Biochemist: The surface this small helical binder covers is a patch of loops, strands and helix on a Thermomonosporaceae metalloprotease, or perhaps one domain of it.

The target sequence is MGRGRRANLKVTVVRSGGFAGIQRRGQSDTASDPVLRELVARVDLGRLPPPGRIPDQFVYEIDIDGQVTTVGEAQLTGPLRELVHHVLGHPA

The binder starts as MEEEREIRRLFREMAERALRSLRRRGKNVSKRELLEDLQDWYEYNVIPLAEDEEDDERLRSLKEGVERAGNVGEVERFLRSFKEALR

Here is the predicted structure of the unmutated complex.
């Protein structure tokens, strides 16, 4: 990190699954998106359980600056839920 | 004509899949995810059949009914009613 400035983080979310089977992708970055910057600061992508085997669940691949985490609907809570929905609102 | 019958069938199938999916996903699915799934189905299956304003309004009505429901049981009852109205 540079002094006095936060690094720019590119965030990409890919949602797959659902009963319709349609993939959606969204993308934003913290330099241009202050809401994203605040959400990224609040999430903890440490050890999250992998998605369970639930038919038709949405599965989310969350890529923050090259670090990819995959979660299912059961893990999409709190700040992570807000982050995912925010990024998917910026279609790519 | 044939497109109208097929679109009606696709809305009925949408409701059937949503009901099955709700039971499978249980409390892990929220209204937002269900509404996104309904929208995905519509865009993938219905729009390519030259849908019209009446079809768009039917989707809107379906989504409003899901949004108004206060719990999972109410969502299920609404979806069943929606499906039966399309017979």
């Amino acid at each position: 990190m540079g002094r006095g400035r936060r690094a720019n983080l590119k965030v990409t979310v890919v949602r797959s699954g659902g009963f319709a089977g349609i993939q959606r992708r969204g993308q934003s970055d913290t330099a241009s998106d202050p809401v994203l910057r605040e959400l990224v600061a609040r999430v903890d992508l440490g050890r999250l359980p992998p998605p369970g085997r639930i038919p038709d669940q949405f599965v989310y691949e969350i890529d923050i600056d090259g670090q990819v985490t995959t979660v299912g609907e059961a893990q999409l809570t709190g700040p992570l839920r807000e982050l995912v929905h925010h990024v998917l609102g910026h279609p790519a | 004509m044939e497109e109208e019958r097929e679109i009606r069938r696709l809305f009925r199938e949408m409701a059937e899949r949503a009901l099955r999916s709700l039971r499978r996903r249980g409390k892990n699915v929220s209204k937002r995810e269900l509404l996104e799934d309904l929208q995905d189905w519509y865009e993938y299956n219905v729009i390519p059949l030259a849908e019209d304003e009446e079809d768009d309004e039917r989707l809107r009505s379906l989504k409003e009914g899901v949004e108004r429901a206060g719990n999972v049981g109410e969502v299920e009852r609404f979806l069943r009613s929606f499906k039966e109205a399309l017979r």

How do they meet?

Structural biologist: The binder's first two helices surround the target's Phe19 loop and reach its Phe58, Arg15 and Arg24. Every structure and binding effect here is a model's prediction, not an experimental finding.

Biochemist: What happens when the binder's second helix takes Glu33 to Asp and Glu36 to Trp?

Structural biologist: Glu33 touches the target's Phe58, hydrogen-bonds to its Tyr60 and His85, and pairs with its Arg81. Glu36 meets target Phe58 and forms a salt bridge with Arg15. Predicted binding is reduced. Trp36 spreads over target Arg15, Phe58, His85 and Leu88, but cannot pair charges, while the shorter Asp33 loses its polar partners and lies near the target's acidic Glu73. The added packing apparently fails to cover those costs.

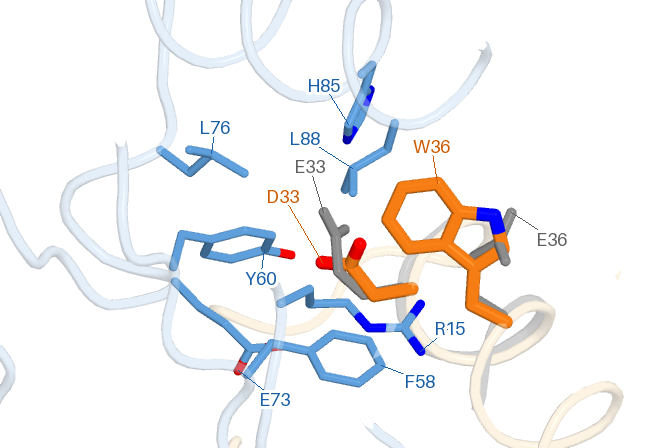
Glu36 to Trp and Glu33 to Asp near target Arg15, Phe58 and Glu73, with old side chains gray, new ones orange and target residues blue. The close-ups each come from a single predicted structure, whose polar contacts are dashed; the description keeps to bonds found in a majority of the models.

Biochemist: What about Ala18 to Gln, Ser21 to Thr and Glu33 to Tyr in the binder?

Structural biologist: Ala18 and Ser21, on the first helix, rest against target Phe19, and Glu33 has the polar network just described. Predicted affinity decreases sharply. The model cannot place this mutant reliably, so its contacts are unknown. All three side chains grow, making crowding plausible.

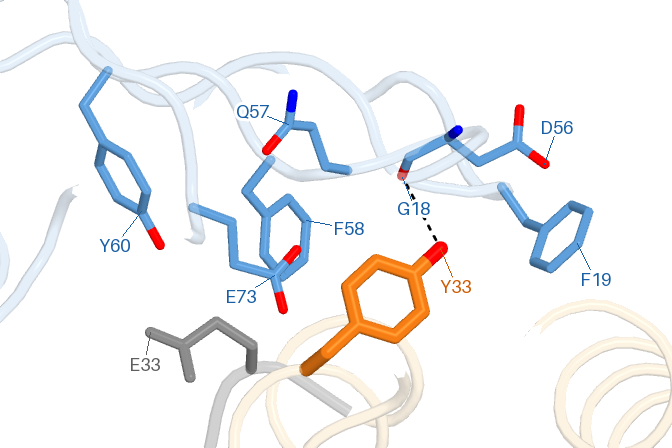
Glu33 to Tyr near target Phe58, Tyr60 and Glu73.

Biochemist: And binder Arg17 to Leu with Asp40 to Arg?

Structural biologist: Arg17 lies against target Phe19, while Asp40 touches target Ile22 and forms salt bridges with its Arg15 and Arg24. This mutant is far inferior by the score, with no dependable binding arrangement. A positive charge between two target arginines probably repels them, though Leu17 may contribute.

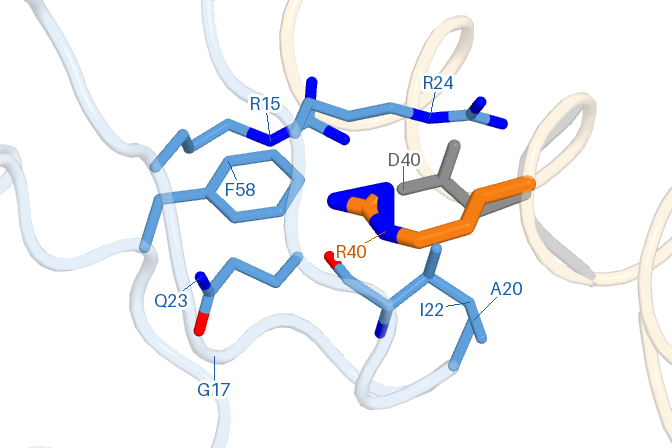
Asp40 to Arg, overlaid on the earlier design's pose, near target Arg15, Ile22 and Arg24.

Biochemist: Suppose the binder takes Met14 to Leu, Asp37 to Asn and Trp41 to Phe.

Structural biologist: All three touch target Phe19. Trp41 also meets target Ala20, and Asp37 lies against Gly18 and Phe58 while hydrogen-bonding to the Phe19 and Ala20 backbone. Predicted binding is improved, and this becomes the working design. Asn37 preserves those contacts, whereas Leu14 only grazes target Phe19 and Phe41 only grazes Ala20. Binder Leu34 takes over from Leu38 against target Phe19, and binder Arg32 pairs with target Glu73. A neutral amide may be cheaper to bury than a carboxylate, but no mutation is tested alone.

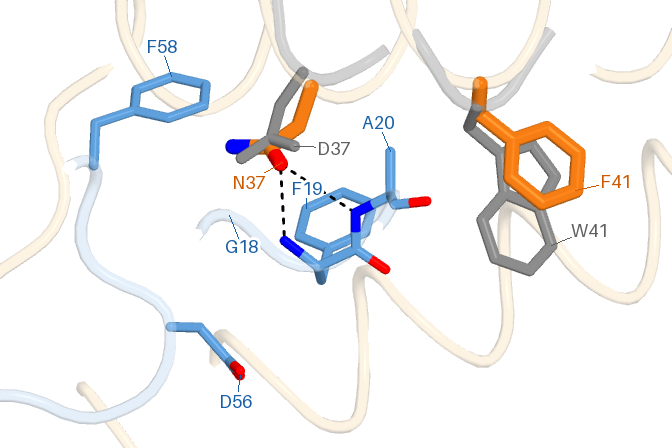
Asp37 to Asn and Trp41 to Phe around target Gly18, Phe19 and Ala20.

Biochemist: How does the working design respond to Ala18 to Gly and Arg58 to Ile?

Structural biologist: Binder Ala18 contacts target Phe19, and binder Arg58, on the third helix, makes no lasting target contact. Predicted affinity decreases greatly. Gly18 hardly reaches the ring, Ile58 stays uninvolved, and binder Ser21 loses a hydrogen bond to target Asp56. Glycine removes a methyl group and tends to loosen helices, a likely cause, though Ile58 could affect the fold.

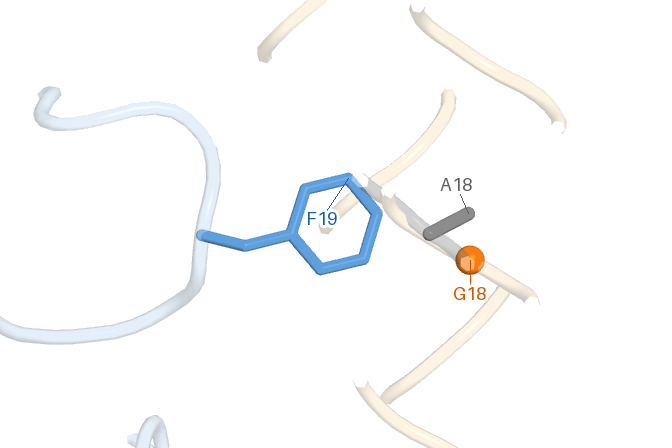
Ala18 to Gly beside target Phe19.

Biochemist: What do binder Ser21 to Val, Glu36 to Met and Phe41 to Met do?

Structural biologist: Ser21 touches target Phe19 and bonds to Asp56, Glu36 pairs with target Arg15, and Phe41 brushes target Ala20. Predicted binding is strongly reduced. Val21 and Met36 retain packing but lose those polar links, and Met41 only skims target Ala20 and Ile22. Binder Arg17 and Ala18 also leave Phe19, suggesting that the branched valine disturbs the first helix's fit.

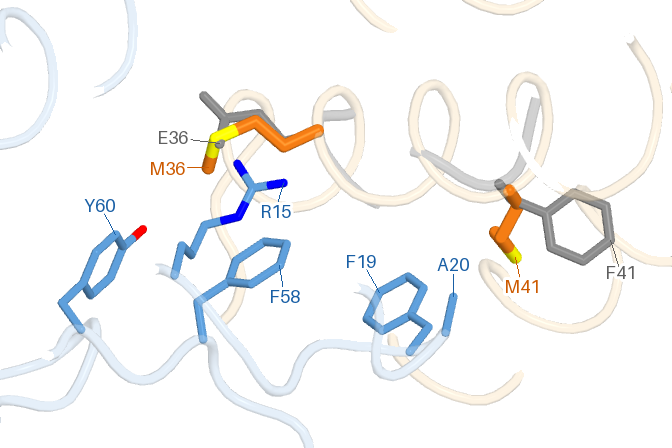
Glu36 to Met and Phe41 to Met near target Arg15, Ala20 and Phe58.

Biochemist: How about Arg17 to Ser and Leu34 to Gln in the binder?

Structural biologist: Both contact target Phe19, and Arg17 also hydrogen-bonds to its backbone. The mutant is much inferior by the score, and its placement is uncertain. A short serine and a polar glutamine would probably leave that ring poorly covered.

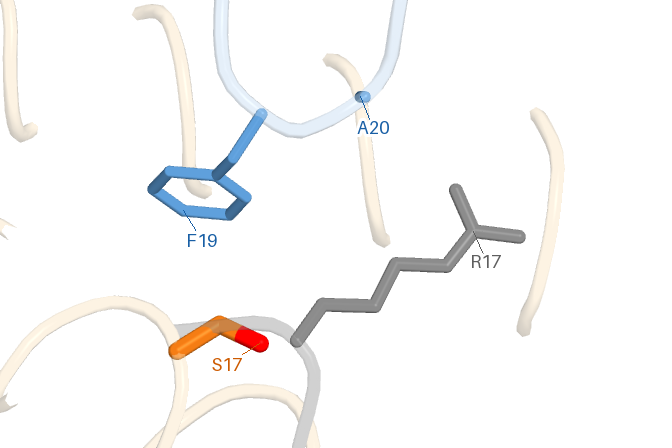
Arg17 to Ser beside target Phe19 and Ala20.

Biochemist: And binder Glu4 to Asp with Arg32 to Tyr?

Structural biologist: Glu4 has no consistent target partner, while Arg32, on the second helix, pairs with target Glu73. Predicted affinity increases, and both mutations enter the working design. Tyr32 hydrogen-bonds to target Arg15 and lies against Phe58, Glu73 and His85. Binder Glu36 and Asp40 gain packing on target Arg15 and Arg24 respectively, although binder Arg25 lets go of target Asp56. Since Asp4 remains off the interface, the likelier cause is tyrosine, whose ring and hydroxyl suit this partly aromatic, partly polar patch.

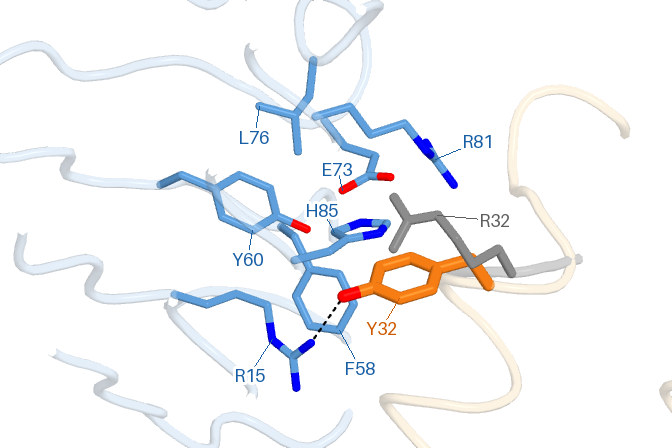
Arg32 to Tyr among target Arg15, Phe58, Glu73 and His85.

Biochemist: What follows from binder Arg25 to Leu, Asn45 to Val and Leu59 to Phe?

Structural biologist: Only Arg25 steadily touches the target, along its Ile54, Pro55 and Gln57. Predicted binding is reduced. The binder shifts, with Leu25 meeting target Ile54, Glu73 and Ala74, and the other two still making no regular contact. Binder Glu33 gains hydrogen bonds, but the first helix loses polar links to target Ala20 and Asp56. The long arginine may help hold that helix in position.

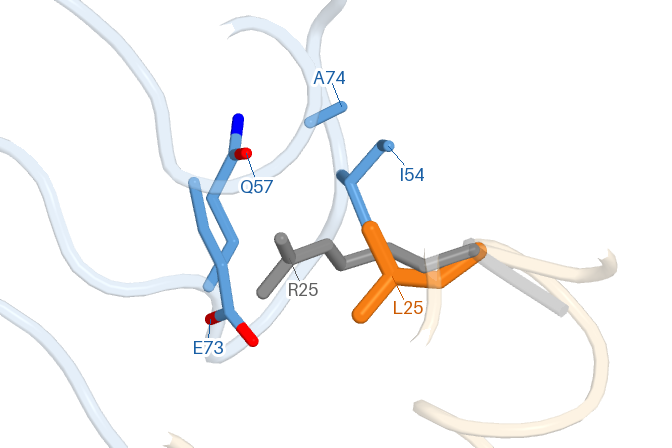
Arg25 to Leu, with the old binder overlaid on the new pose, near target Ile54, Gln57, Glu73 and Ala74.

Biochemist: Take binder Asp4 to Glu, Tyr42 to Lys and Glu43 to Asp.

Structural biologist: Of these, just Glu43 engages the target, through a salt bridge to its Arg24. This mutant is inferior by the score. Asp43 keeps the bridge and Glu4 and Lys42 stay off the interface, though binder Tyr32 loses target Phe58. The contacts offer no clear explanation.

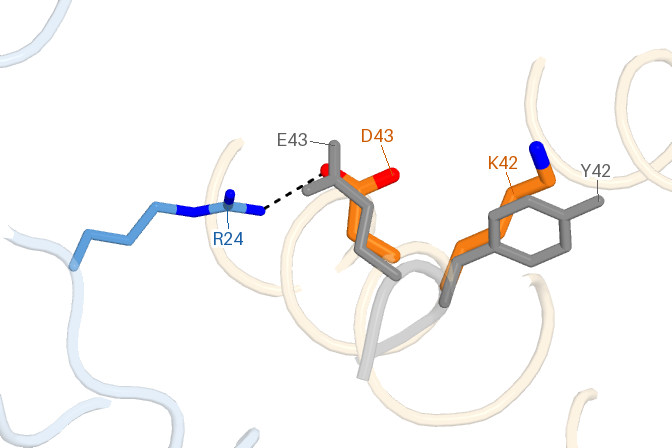
Glu43 to Asp and Tyr42 to Lys, shown with target Arg24.

Biochemist: What about the binder's Arg17 to Glu, Arg24 to Met and Tyr32 to Met?

Structural biologist: Arg17 now bonds to the backbone of target Phe19 and Ala20. Binder Arg24 touches target Pro55 and pairs with Asp56, and Tyr32 spans the patch around target Phe58. Predicted affinity decreases steeply. Glu17 and Met24 keep their packing without the polar bonds, Met32 merely brushes target Arg81, and binder Ser21 and Leu34 leave Phe19. Several anchors go together, so their shares are unclear.

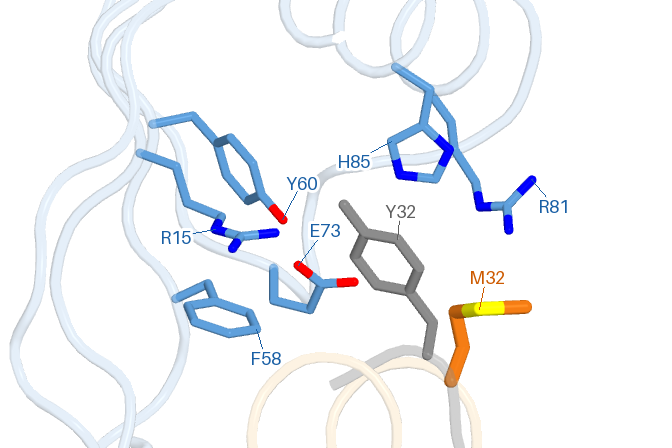
Tyr32 to Met near target Arg15, Phe58, Arg81 and His85.

Biochemist: And Arg5 to Glu with Ser21 to Ala in the binder?

Structural biologist: Arg5 has no regular target contact, and Ser21 touches target Phe19 and bonds to Asp56. Predicted binding is essentially unchanged, so the working design stays. Glu5 is also uninvolved, Ala21 keeps the ring contact without the hydrogen bond, and binder Asn37 gains packing on target Ala20. Small size seems to matter more than the hydroxyl.

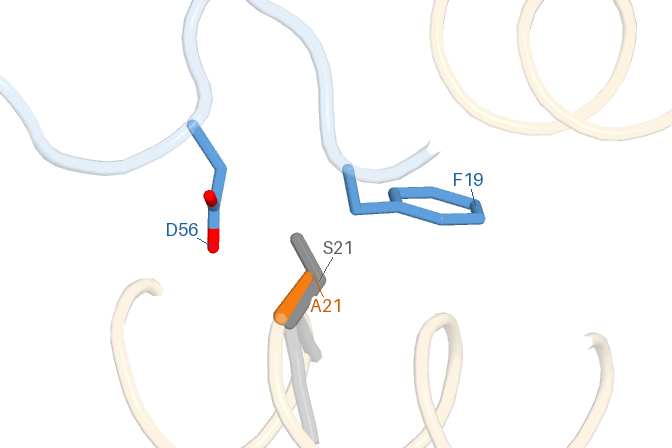
Ser21 to Ala beside target Phe19 and Asp56.

Biochemist: How do binder Ser21 to Glu, Glu33 to Pro and Phe41 to Gln fare?

Structural biologist: Ser21 has those same partners, Glu33 now lies against target Phe58 and the like-charged Glu73, and Phe41 rests on target Ala20. Predicted binding is greatly reduced, and no trustworthy complex emerges. Proline could distort the second helix, and Glu21 could repel target Asp56.

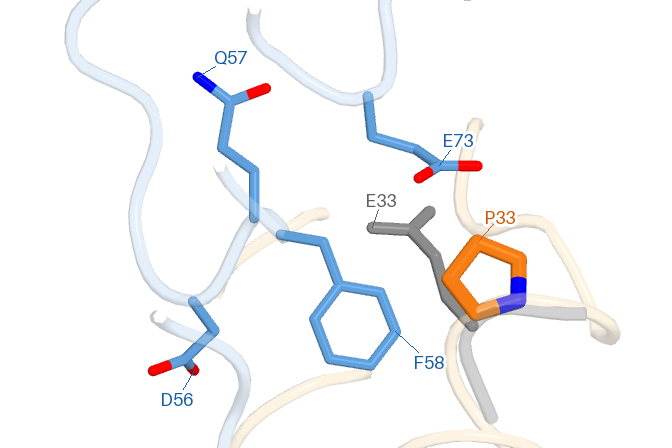
Glu33 to Pro, overlaid on the earlier design's pose, near target Phe58 and Glu73.

Biochemist: What of binder Leu34 to Ile and Tyr44 to Glu?

Structural biologist: Leu34 contacts target Phe19, and Tyr44 contacts target Ile22. Predicted affinity is about level, and neither mutation is kept. Ile34 scarcely meets the ring, but binder Leu38 moves against it. Glu44 still touches target Ile22 and adds a salt bridge to its Arg24. Gains and losses may cancel.

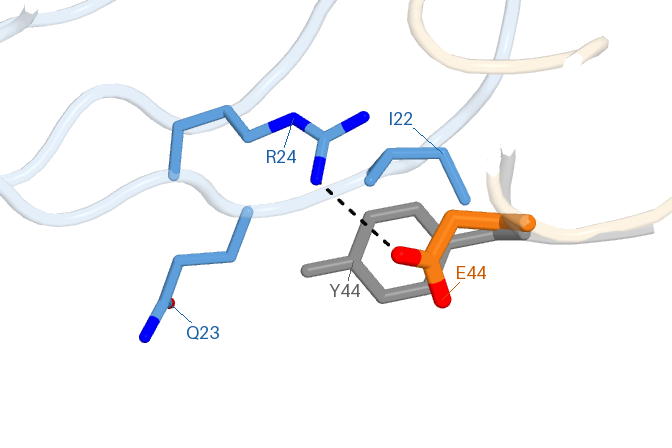
Tyr44 to Glu beside target Ile22 and Arg24.

Biochemist: Consider binder Glu33 to Gln and Leu38 to Ala.

Structural biologist: Glu33 sits by target Phe58 and Glu73, while Leu38 lightly touches target Phe19. Predicted affinity decreases. Gln33 removes the like-charge pairing, keeps Phe58 and bonds to the backbone of target Asp56. However, Ala38 loses touch with the target, and binder Arg17 and Tyr32 lose bonds to target Ala20 and Arg15 respectively, despite new bonds elsewhere. Leucine may support the packing between the binder's helices.

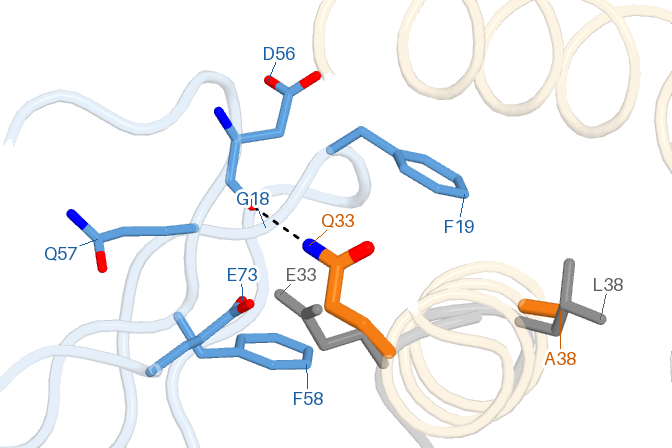
Glu33 to Gln and Leu38 to Ala near target Phe19, Asp56, Phe58 and Glu73.

Biochemist: And the same binder positions with Glu33 to Asp and Leu38 to Val?

Structural biologist: Again, Glu33 borders target Phe58 and Glu73, and Leu38 grazes Phe19. The result is far inferior by the score. The replacements make similar contacts, with Asp33 still near the like charge, but binder Tyr32 loses target Arg15 and Phe58, and binder Ser21 loses Asp56. Aspartate and valine both favor helices less than the originals, which may unsettle the second helix.

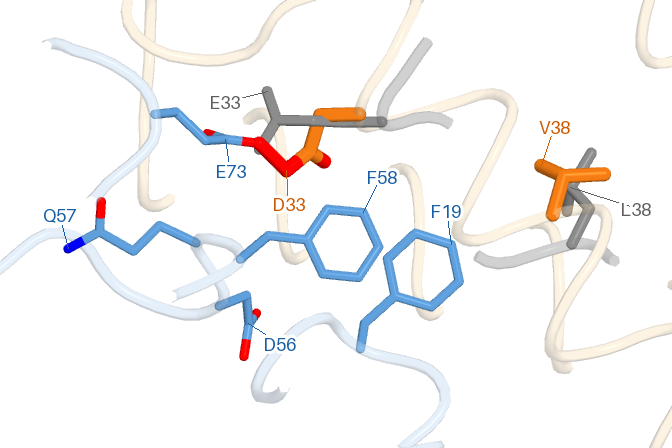
Glu33 to Asp and Leu38 to Val near target Phe19, Phe58 and Glu73.

Biochemist: Which design comes out best overall?

Structural biologist: The working design carrying Glu4 to Asp, Met14 to Leu, Arg32 to Tyr, Asp37 to Asn and Trp41 to Phe. Its predicted binding is improved over the start, and its interface is modelled with confidence.

Its sequence is MEEDREIRRLFRELAERALRSLRRRGKNVSKYELLENLQDFYEYNVIPLAEDEEDDERLRSLKEGVERAGNVGEVERFLRSFKEALR

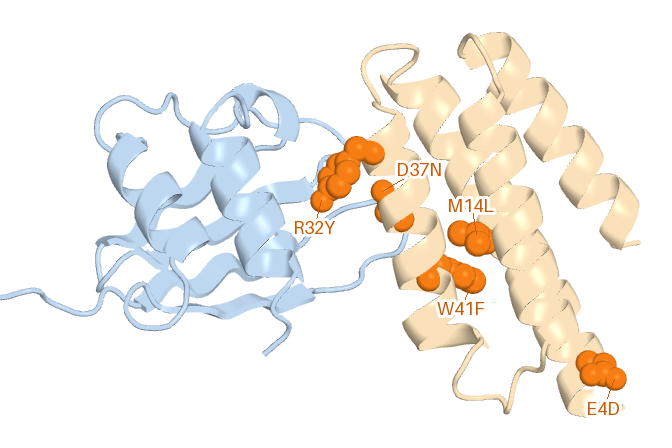
The whole final complex, with the target pale blue, the binder pale orange and side chains that differ from the start as orange spheres.

Biochemist: So what does this target want from a binder?

Structural biologist: The predictions favor enclosing target Phe19 with the binder's Ala18, a small residue at 21 and nonpolar side chains at 34 and 38, while binder Arg17 and Asn37 hydrogen-bond to that loop's backbone. They favor tyrosine at binder position 32, against target Phe58 and His85, and acids at 36, 40 and 43 facing the target's Arg15 and Arg24. Binder Arg24 and Arg25 cover the target loop around Asp56, and position 44 appears flexible.

They disfavor glycine at binder position 18, larger residues at 21, positive charge at 40 and shortening Leu38. Every mutant replacing binder Glu33 is also inferior by the score, despite the nearby target acid. Because the mutations come in groups, each of these preferences remains an inference.